Designing an antibody against a helix-turn-helix protein

An arginine at the end of a helix is the most distinctive residue of this site, offering both a positive charge and a long flank to pack against. It belongs to the target, a helix-turn-helix protein from Alicyclobacillus, and the binder is an antibody Fv. All structures and binding outcomes here are computational estimates, and none has been measured.

Target sequence: MNSVVERIEKLRASRGVMKRQISLVCGKDASWYSKILSGERRLNIDDLEKISEYFGVHPCYFFSSIVDE

Starting design: VH: QVQLQESGPGLVAPSQSLSITCTVSGFPLRYFTLNWVRQPPGKGLEWLGMIKAWRKLRYNSALKSRLSISKDNSKSQVFLKMNSLHTDDTARYYCARLIVLRLDYWGQGTTVTVSS VL: DIVLTQSPASLSASVGETVTITCRASGNINDDLAWYQQKQGKSPQLLVYYASRRADGVPSRFSGSGSGTQYSLKINSLQPDDFGSYYCQHSDGKYVTFGGGTKLEIK

A model of the two together, with the target as the first chain:
């Protein structure tokens, strides 16, 4: 799992967002985000943009070490 | 600790402009979305607008022509300007952080009275 | 353009009673609904998000429920500190809207 995906998952879990909601926000089937977490699928830039918009954060938030604190 | 604090003029004359500053601490402003909300005395909450981390702006459509939101990431400040004030603009003005579709932290608010 | 209709506008209740406040959305909002408590003279504080999840530090006697267009906040065993105003809120990430509020007063 790359560090961007780990940071997305950290924010998702801390804010009580369901995994299927991340999938639906990206226009994917309900299981898609679980496949991103497992490494079965790759997160692309369009998906990151949609996820960032849903969370209300800049995409660069997920590249920042501030998330790890 | 996340903190937001509004600072405004207190009393302003009608037809003049209102300027309020929201100073934030405990998070890097550049990554987050900030909102302005007001509350007239004895009334409910009215959303005014937001500035997204990418400086994208959204405004309450009824007020859009009079509103301007901006920010200075280096000072951790978000600004609200409202032109052409009416006495109906008397309210407590709040800034609040939007994350995952909800406002998790609010400032204490600053009261602005529009009166002669 | 979602409109939130909150009821009742005001409510009187005694300590120890259970009350329910409702929020109806003009269209399906997919549980993207939050509840706020505002005590007299204070800023609003988040109570519930995603329709039913309590914010950190919120007592379990507060519970949110609902789906689609119909949502409720239930307060069990009212305490003196619970009196104040309550607001529901929705956002699609581009706009924010609030319900009209419910003032909860001590009987």
């Amino acid at each position: 799992m790359n560090s961007v995906v780990e940071r997305i998952e950290k924010l998702r879990a801390s804010r009580g967002v369901m995994k299927r909601q991340i999938s639906l926000v990206c226009g994917k089937d309900a299981s898609w985000y679980s496949k991103i977490l497992s490494g079965e699928r790759r997160l692309n830039i369009d998906d990151l943009e949609k996820i960032s918009e849903y969370f209300g954060v800049h995409p660069c938030y997920f590249f920042s070490s501030i998330v790890d604190e | 600790q996340v903190q937001l604090q509004e600072s405004g003029p207190g009393l302003v004359a009608p037809s003049q402009s209102l300027s309020i500053t929201c100073t934030v601490s405990g998070f890097p402003l550049r990554y987050f979305t900030l909102n302005w909300v007001r509350q007239p005395p004895g009334k409910g909450l009215e959303w005014l607008g937001m500035i997204k981390a990418w400086r994208k702006l959204r405004y309450n459509s009824a007020l859009k022509s009079r509103l301007s939101i901006s920010k200075d990431n280096s000072k951790s400040q978000v600004f609200l300007k409202m032109n052409s004030l009416h006495t109906d603009d008397t309210a407590r003005y709040y800034c609040a952080r939007l994350i995952v579709l909800r406002l998790d932290y609010w400032g204490q608010g600053t009261t602005v009275t529009v009166s002669s | 353009d979602i409109v939130l209709t909150q009821s009742p506008a005001s409510l009187s209740a005694s300590v120890g009673e259970t009350v329910t406040i409702t929020c109806r959305a003009s269209g399906n909002i997919n549980d993207d609904l939050a509840w706020y408590q505002q005590k007299q003279g204070k800023s609003p504080q988040l109570l519930v998000y995603y329709a039913s999840r309590r914010a950190d530090g919120v007592p379990s006697r507060f519970s949110g429920s609902g789906s689609g267009t119909q949502y409720s906040l239930k307060i069990n065993s009212l305490q003196p500190d619970d009196f104040g105003s309550y607001y529901c809120q929705h956002s699609d990430g581009k706009y924010v809207t609030f319900g009209g509020g419910t003032k909860l007063e001590i009987k």

Numbering runs sequentially along each chain, rather than by an antibody scheme. Binder residues are marked heavy-chain or light-chain, and all others are the target's. Each variant is built on the incumbent, the best design so far, and compared with it.

1. In the event of swapping heavy-chain tyrosine 31 to arginine, phenylalanine 32 to tyrosine and leucine 101 to tryptophan, plus light-chain arginine 53 to threonine, predicted affinity falls sharply. In the incumbent, heavy-chain Tyr31 rests on the target's Cys60, Tyr61 and Ser64, heavy-chain Phe32 on Val57 and Tyr61, and heavy-chain Leu101 on Tyr54. Light-chain Arg53 only grazes Gly16. The variant cannot be placed reliably, so no single swap can be blamed.

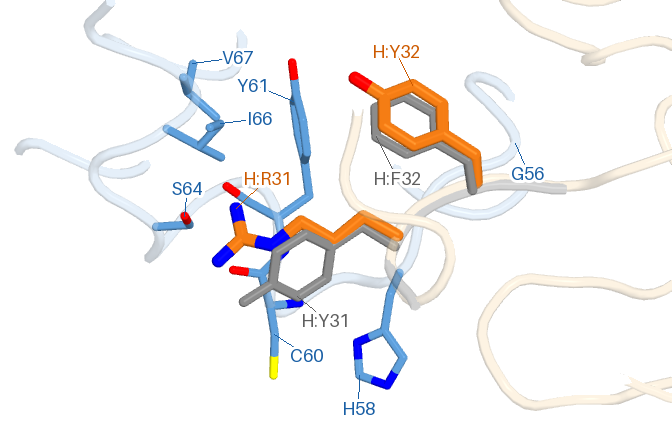
Heavy-chain tyrosine 31 to arginine and phenylalanine 32 to tyrosine, laid onto the earlier pose near the target's His58, Cys60 and Tyr61, with old side chains gray, new ones orange and target residues blue. Here and below, any dashes link polar atoms that lie close in one sampled model; the description keeps to bonds found in a majority of the models.

2. The predicted consequence of heavy-chain tryptophan 54 to threonine and leucine 98 to arginine is preserved binding. In CDR-H2, the threonine keeps the tryptophan's contact with the target's His58 but not Pro59. In CDR-H3, the arginine merely brushes Phe55 and Gly56, as the leucine does. Heavy-chain Asp104 loses its salt bridge to Arg15. The incumbent stays.

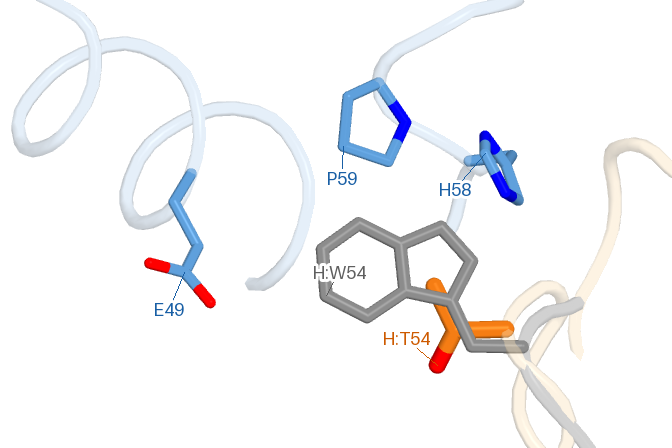
Heavy-chain tryptophan 54 to threonine, with the target's His58 and Pro59.

3. The variant with heavy-chain lysine 52 to glutamine and alanine 53 to glycine, set against the incumbent, is predicted to bind about equally. These CDR-H2 swaps give up a salt bridge to the target's Glu53 and most contact with His58. Light-chain Lys94 now leans on Glu53, perhaps compensating. Neither swap is kept.

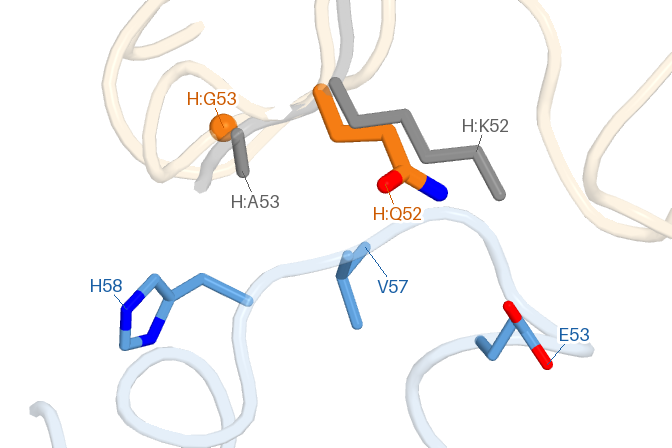
Heavy-chain lysine 52 to glutamine and alanine 53 to glycine, with the target's Glu53, Val57 and His58.

4. With light-chain arginine 53 to lysine, computed affinity roughly matches the incumbent's. Both side chains are long and positive, and both just skim the target's Gly16 from CDR-L2, so little changes. The arginine remains.

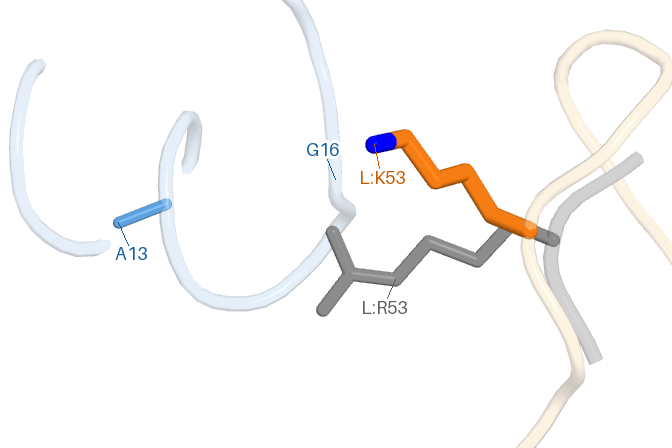
Light-chain arginine 53 to lysine, with the target's Ala13 and Gly16.

5. When heavy-chain tyrosine 31 to asparagine and arginine 102 to leucine are modeled with light-chain tyrosine 49 to leucine and tyrosine 50 to phenylalanine, the complex is destabilized. No dependable pose emerges. The swaps remove the ring on the target's Cys60 and Tyr61, two side chains that flank Arg15, and the light-chain Tyr50 hydroxyl that can bond to Gln21. Any of these could matter, and all are discarded.

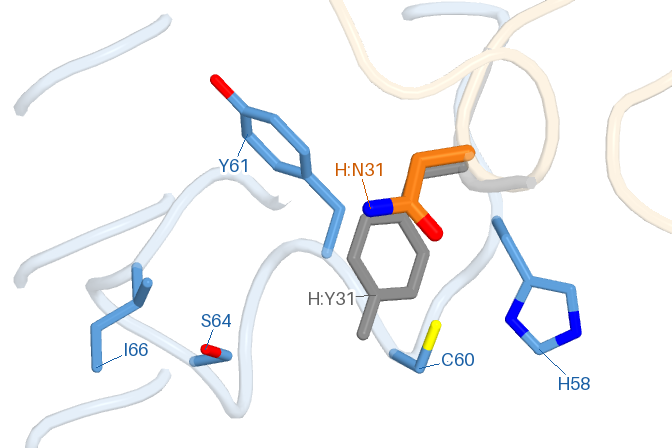
Heavy-chain tyrosine 31 to asparagine, with the target's His58, Cys60 and Tyr61.

6. In the presence of heavy-chain phenylalanine 32 to tyrosine, threonine 33 to serine and aspartate 104 to arginine, plus light-chain tyrosine 50 to histidine, modeled binding appears diminished. In the incumbent, heavy-chain Thr33 bonds to the backbone of the target's Gly56, and heavy-chain Asp104 pairs with Arg15. Reversing that charge plausibly causes repulsion, but the pose is uncertain and the swaps cannot be separated. The incumbent stands.

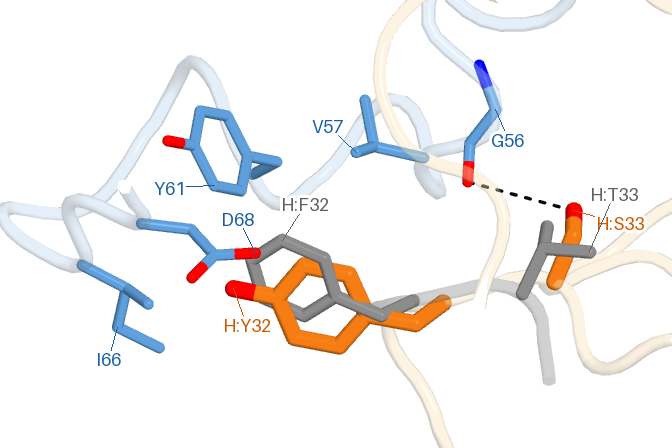
Heavy-chain phenylalanine 32 to tyrosine and threonine 33 to serine, with the target's Gly56, Val57 and Tyr61.

7. In the event of heavy-chain tryptophan 54 to threonine alone, affinity is expected to increase. The threonine still sits against the target's His58 and lets go of Pro59, while heavy-chain Arg102 stops packing on Arg15. These contacts do not explain the gain. Comparison with variant 2 suggests that heavy-chain Arg98 offsets the benefit there. This variant becomes the incumbent.

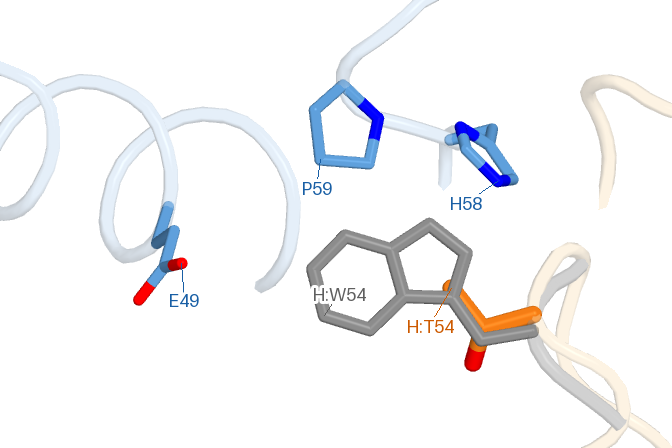
Heavy-chain tryptophan 54 to threonine, with the target's Glu49, His58 and Pro59.

8. The computed consequence of heavy-chain phenylalanine 32 to methionine is greatly weakened binding. The CDR-H1 ring lies against the target's Val57 and Tyr61, and with methionine no credible pose is found. Since both side chains are nonpolar, the patch probably needs a flat, rigid shape as well. The phenylalanine stays.

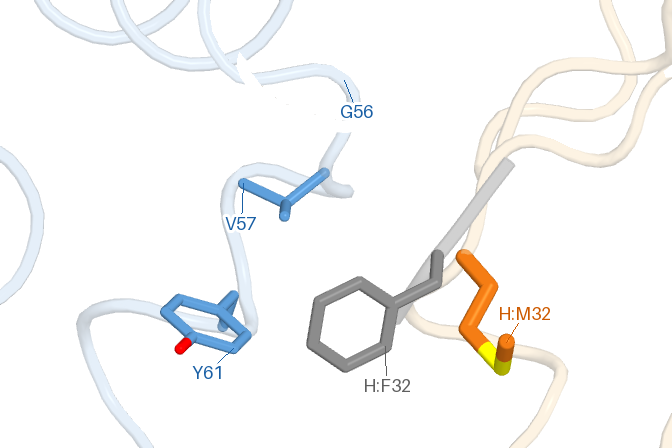
Heavy-chain phenylalanine 32 to methionine, with the target's Gly56, Val57 and Tyr61.

9. The heavy-chain tyrosine 31 to arginine variant, set against the incumbent, is predicted to be a much weaker binder. The tyrosine covers the target's Cys60 and Tyr61 and hydrogen-bonds to Ser64, while its backbone pairs with that of His58. The arginine variant has no trustworthy pose, perhaps because a charge suits this largely nonpolar surface poorly. It is dropped.

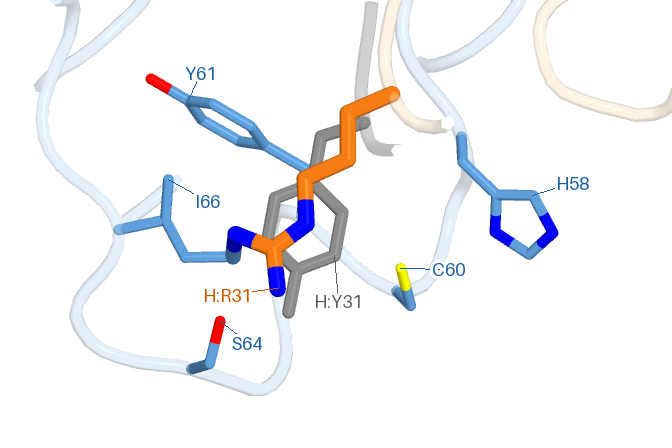
Heavy-chain tyrosine 31 to arginine, with the target's His58, Cys60, Tyr61 and Ser64.

10. With heavy-chain arginine 30 to serine, phenylalanine 32 to histidine and threonine 54 to serine, plus light-chain tyrosine 49 to tryptophan, predicted affinity drops far below the incumbent's. The pose is again unresolved. Heavy-chain Arg30 and light-chain Tyr49 hardly reach the target in the incumbent, so suspicion falls on the polar histidine facing Val57 and Tyr61, though this variant cannot isolate it. Nothing carries forward.

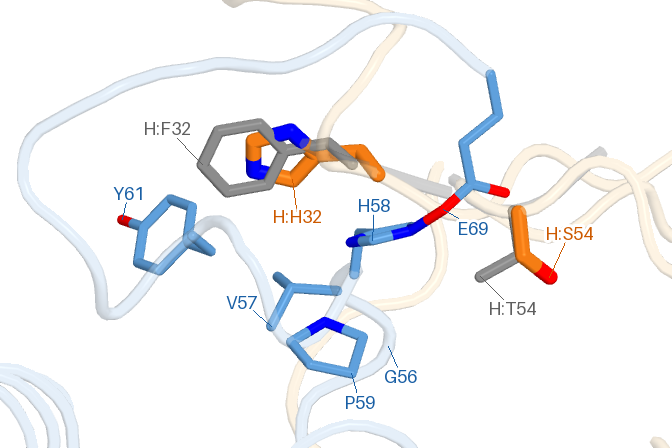
Heavy-chain phenylalanine 32 to histidine and threonine 54 to serine, with the target's Val57, His58 and Tyr61.

11. When heavy-chain lysine 52 to glutamine and arginine 58 to tyrosine are modeled, the complex is stabilized. The glutamine replaces the salt bridge to the target's Glu53 with a hydrogen bond, and the tyrosine lightly touches Glu53, where the arginine makes no lasting contact. Light-chain Lys94 also settles against that glutamate, and heavy-chain Thr33 against Gly56. Several modest contacts may serve better than one ion pair. Both swaps join the incumbent.

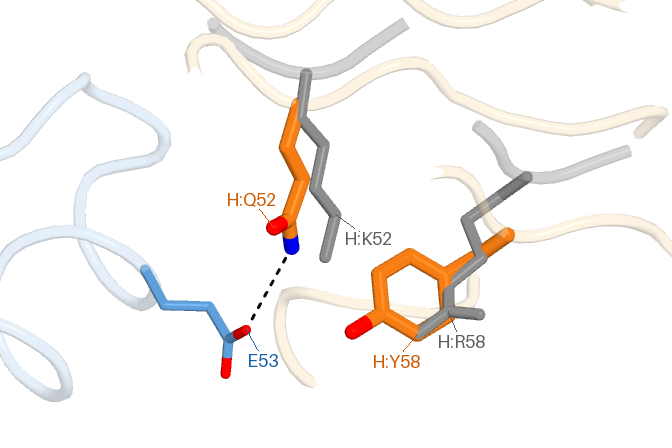
Heavy-chain lysine 52 to glutamine and arginine 58 to tyrosine, with the target's Glu53.

12. In the presence of heavy-chain alanine 53 to glycine, leucine 101 to valine and arginine 102 to glutamate, plus light-chain asparagine 30 to histidine, modeled binding appears enhanced. The glutamate trades a bond to the backbone of the target's Arg15 for a salt bridge, taking over from heavy-chain Asp104. The histidine brings CDR-L1 onto Gln21 and Leu24, while the smaller glycine and valine draw back from His58 and Tyr54. Glu53 gains a salt bridge from heavy-chain Lys56 and a hydrogen bond from heavy-chain Tyr58. All four swaps are kept and share the credit.

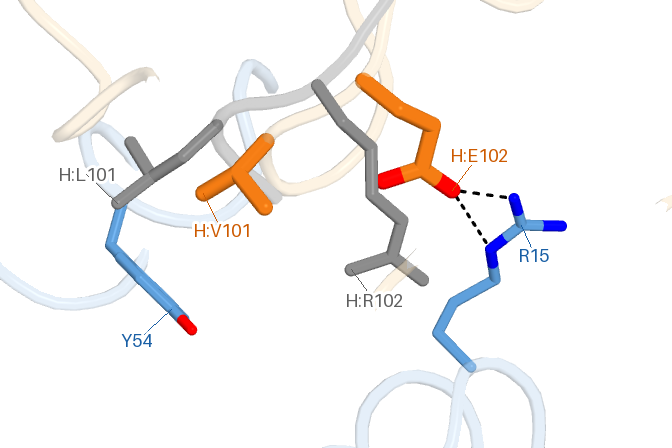
Heavy-chain arginine 102 to glutamate and leucine 101 to valine, with the target's Arg15 and Tyr54.

13. In the event of heavy-chain glycine 53 to threonine and tyrosine 58 to lysine, affinity is expected to fall steeply. The threonine gains contact with the target's Val57 and His58, but the lysine abandons Glu53. Also lost are the heavy-chain Lys56 salt bridge and heavy-chain Thr54's contact with His58. The branched threonine may displace CDR-H2, or the missing tyrosine may undo the cluster around Glu53. The incumbent remains.

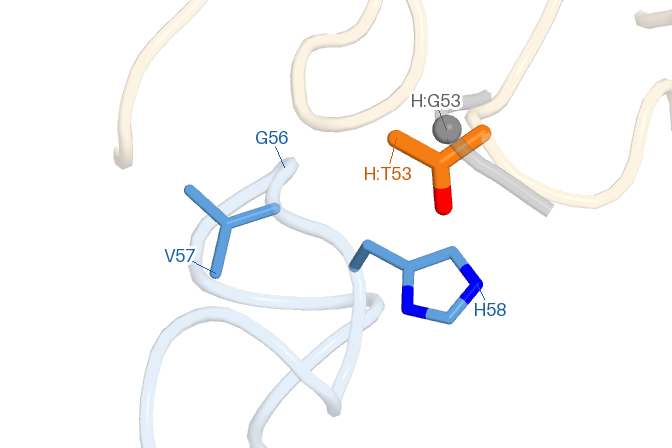
Heavy-chain glycine 53 to threonine, with the target's Gly56, Val57 and His58.

14. The predicted consequence of light-chain aspartate 92 to valine and lysine 94 to methionine is much weaker binding. The valine loses the aspartate's slight contact with the target's Tyr54. The methionine still lies against Glu53 but brings no charge, and heavy-chain Gln52 loses its hold there. This suggests that Glu53 needs polar surroundings, although either CDR-L3 swap could be responsible. Both are rejected.

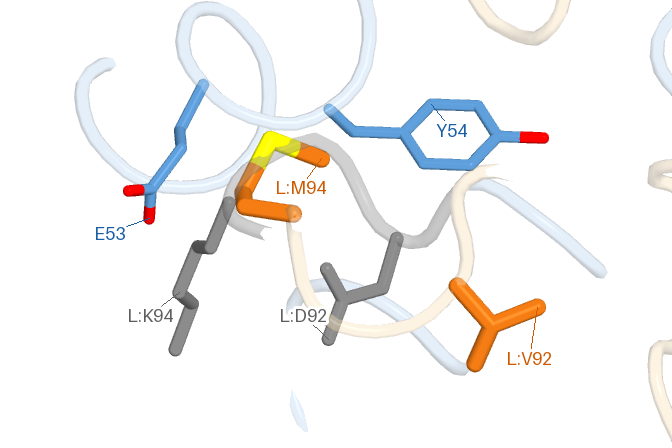
Light-chain aspartate 92 to valine and lysine 94 to methionine, with the target's Glu53 and Tyr54.

15. The variant with heavy-chain tyrosine 31 to leucine and leucine 98 to arginine, set against the incumbent, is predicted to be a stronger binder. Leucine at heavy-chain position 31 keeps the backbone bond to the target's His58 and nestles against His58 and Cys60, giving up Tyr61 and Ile66. A ring therefore seems dispensable here. The arginine now hydrogen-bonds to the backbone of Glu53 and Tyr54, where a helix ends and carbonyls typically welcome a positive donor. Variant 2 lacks these bonds, so context seems to matter. The pair is adopted, with neither swap credited alone.

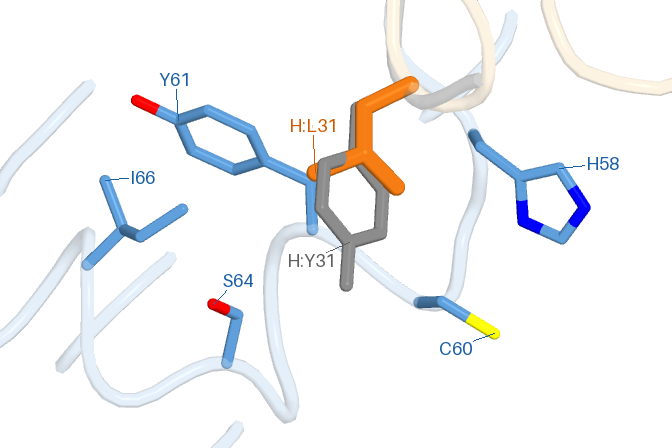
Heavy-chain tyrosine 31 to leucine, with the target's His58, Cys60, Tyr61 and Ile66.

16. With heavy-chain arginine 30 to serine and light-chain lysine 94 to arginine, computed affinity is about level with the incumbent's. The serine, like its predecessor, only brushes the target's His58. The new arginine adds a salt bridge to Glu53, which may already have enough partners. The incumbent holds.

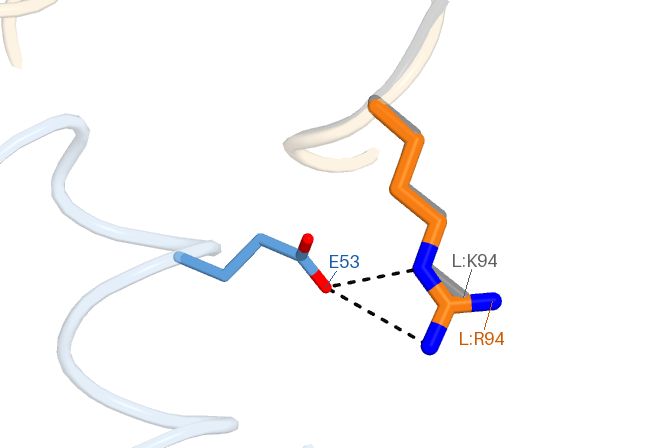
Light-chain lysine 94 to arginine, with the target's Glu53.

The best design is variant 15, which accumulates the swaps of variants 7, 11, 12 and 15. It is predicted to bind far better than the start, with a confidently modeled interface.

Final design: VH: QVQLQESGPGLVAPSQSLSITCTVSGFPLRLFTLNWVRQPPGKGLEWLGMIQGTRKLYYNSALKSRLSISKDNSKSQVFLKMNSLHTDDTARYYCARRIVVELDYWGQGTTVTVSS VL: DIVLTQSPASLSASVGETVTITCRASGNIHDDLAWYQQKQGKSPQLLVYYASRRADGVPSRFSGSGSGTQYSLKINSLQPDDFGSYYCQHSDGKYVTFGGGTKLEIK

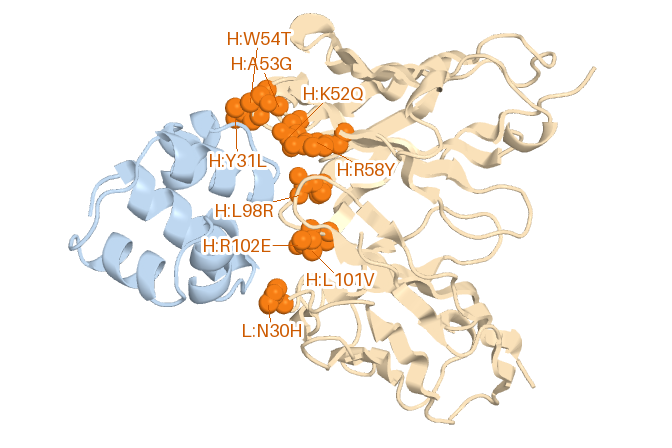
The final complex, with the target pale blue, the binder pale orange and side chains that differ from the start as orange spheres.

The predictions favor a binder that follows the target's backbone from Phe55 to His58, hydrogen-bonding through heavy-chain Val100, Thr33 and Leu31. Beside this stretch, they favor phenylalanine at heavy-chain 32 against Val57 and Tyr61, a nonpolar side chain at heavy-chain 31, and small residues at heavy-chain 53 and 54 near His58.

Around the target's Glu53 they favor hydrogen-bond donors and positive charge, from heavy-chain Gln52, Lys56, Tyr58 and Arg98 and a lysine or arginine at light-chain 94. Arg15 suits an acidic partner such as heavy-chain Glu102, while light-chain His30, Asp32 and Tyr50 extend the interface over Met18, Gln21, Leu24 and Tyr54.

The clearest things to avoid are arginine at heavy-chain 31 and methionine at heavy-chain 32. Less certainly, since these swaps come in groups, the predictions also disfavor added positive charge facing Arg15, a branched residue at heavy-chain 53, and removing Glu53's tyrosine or light-chain lysine partner without a suitable replacement.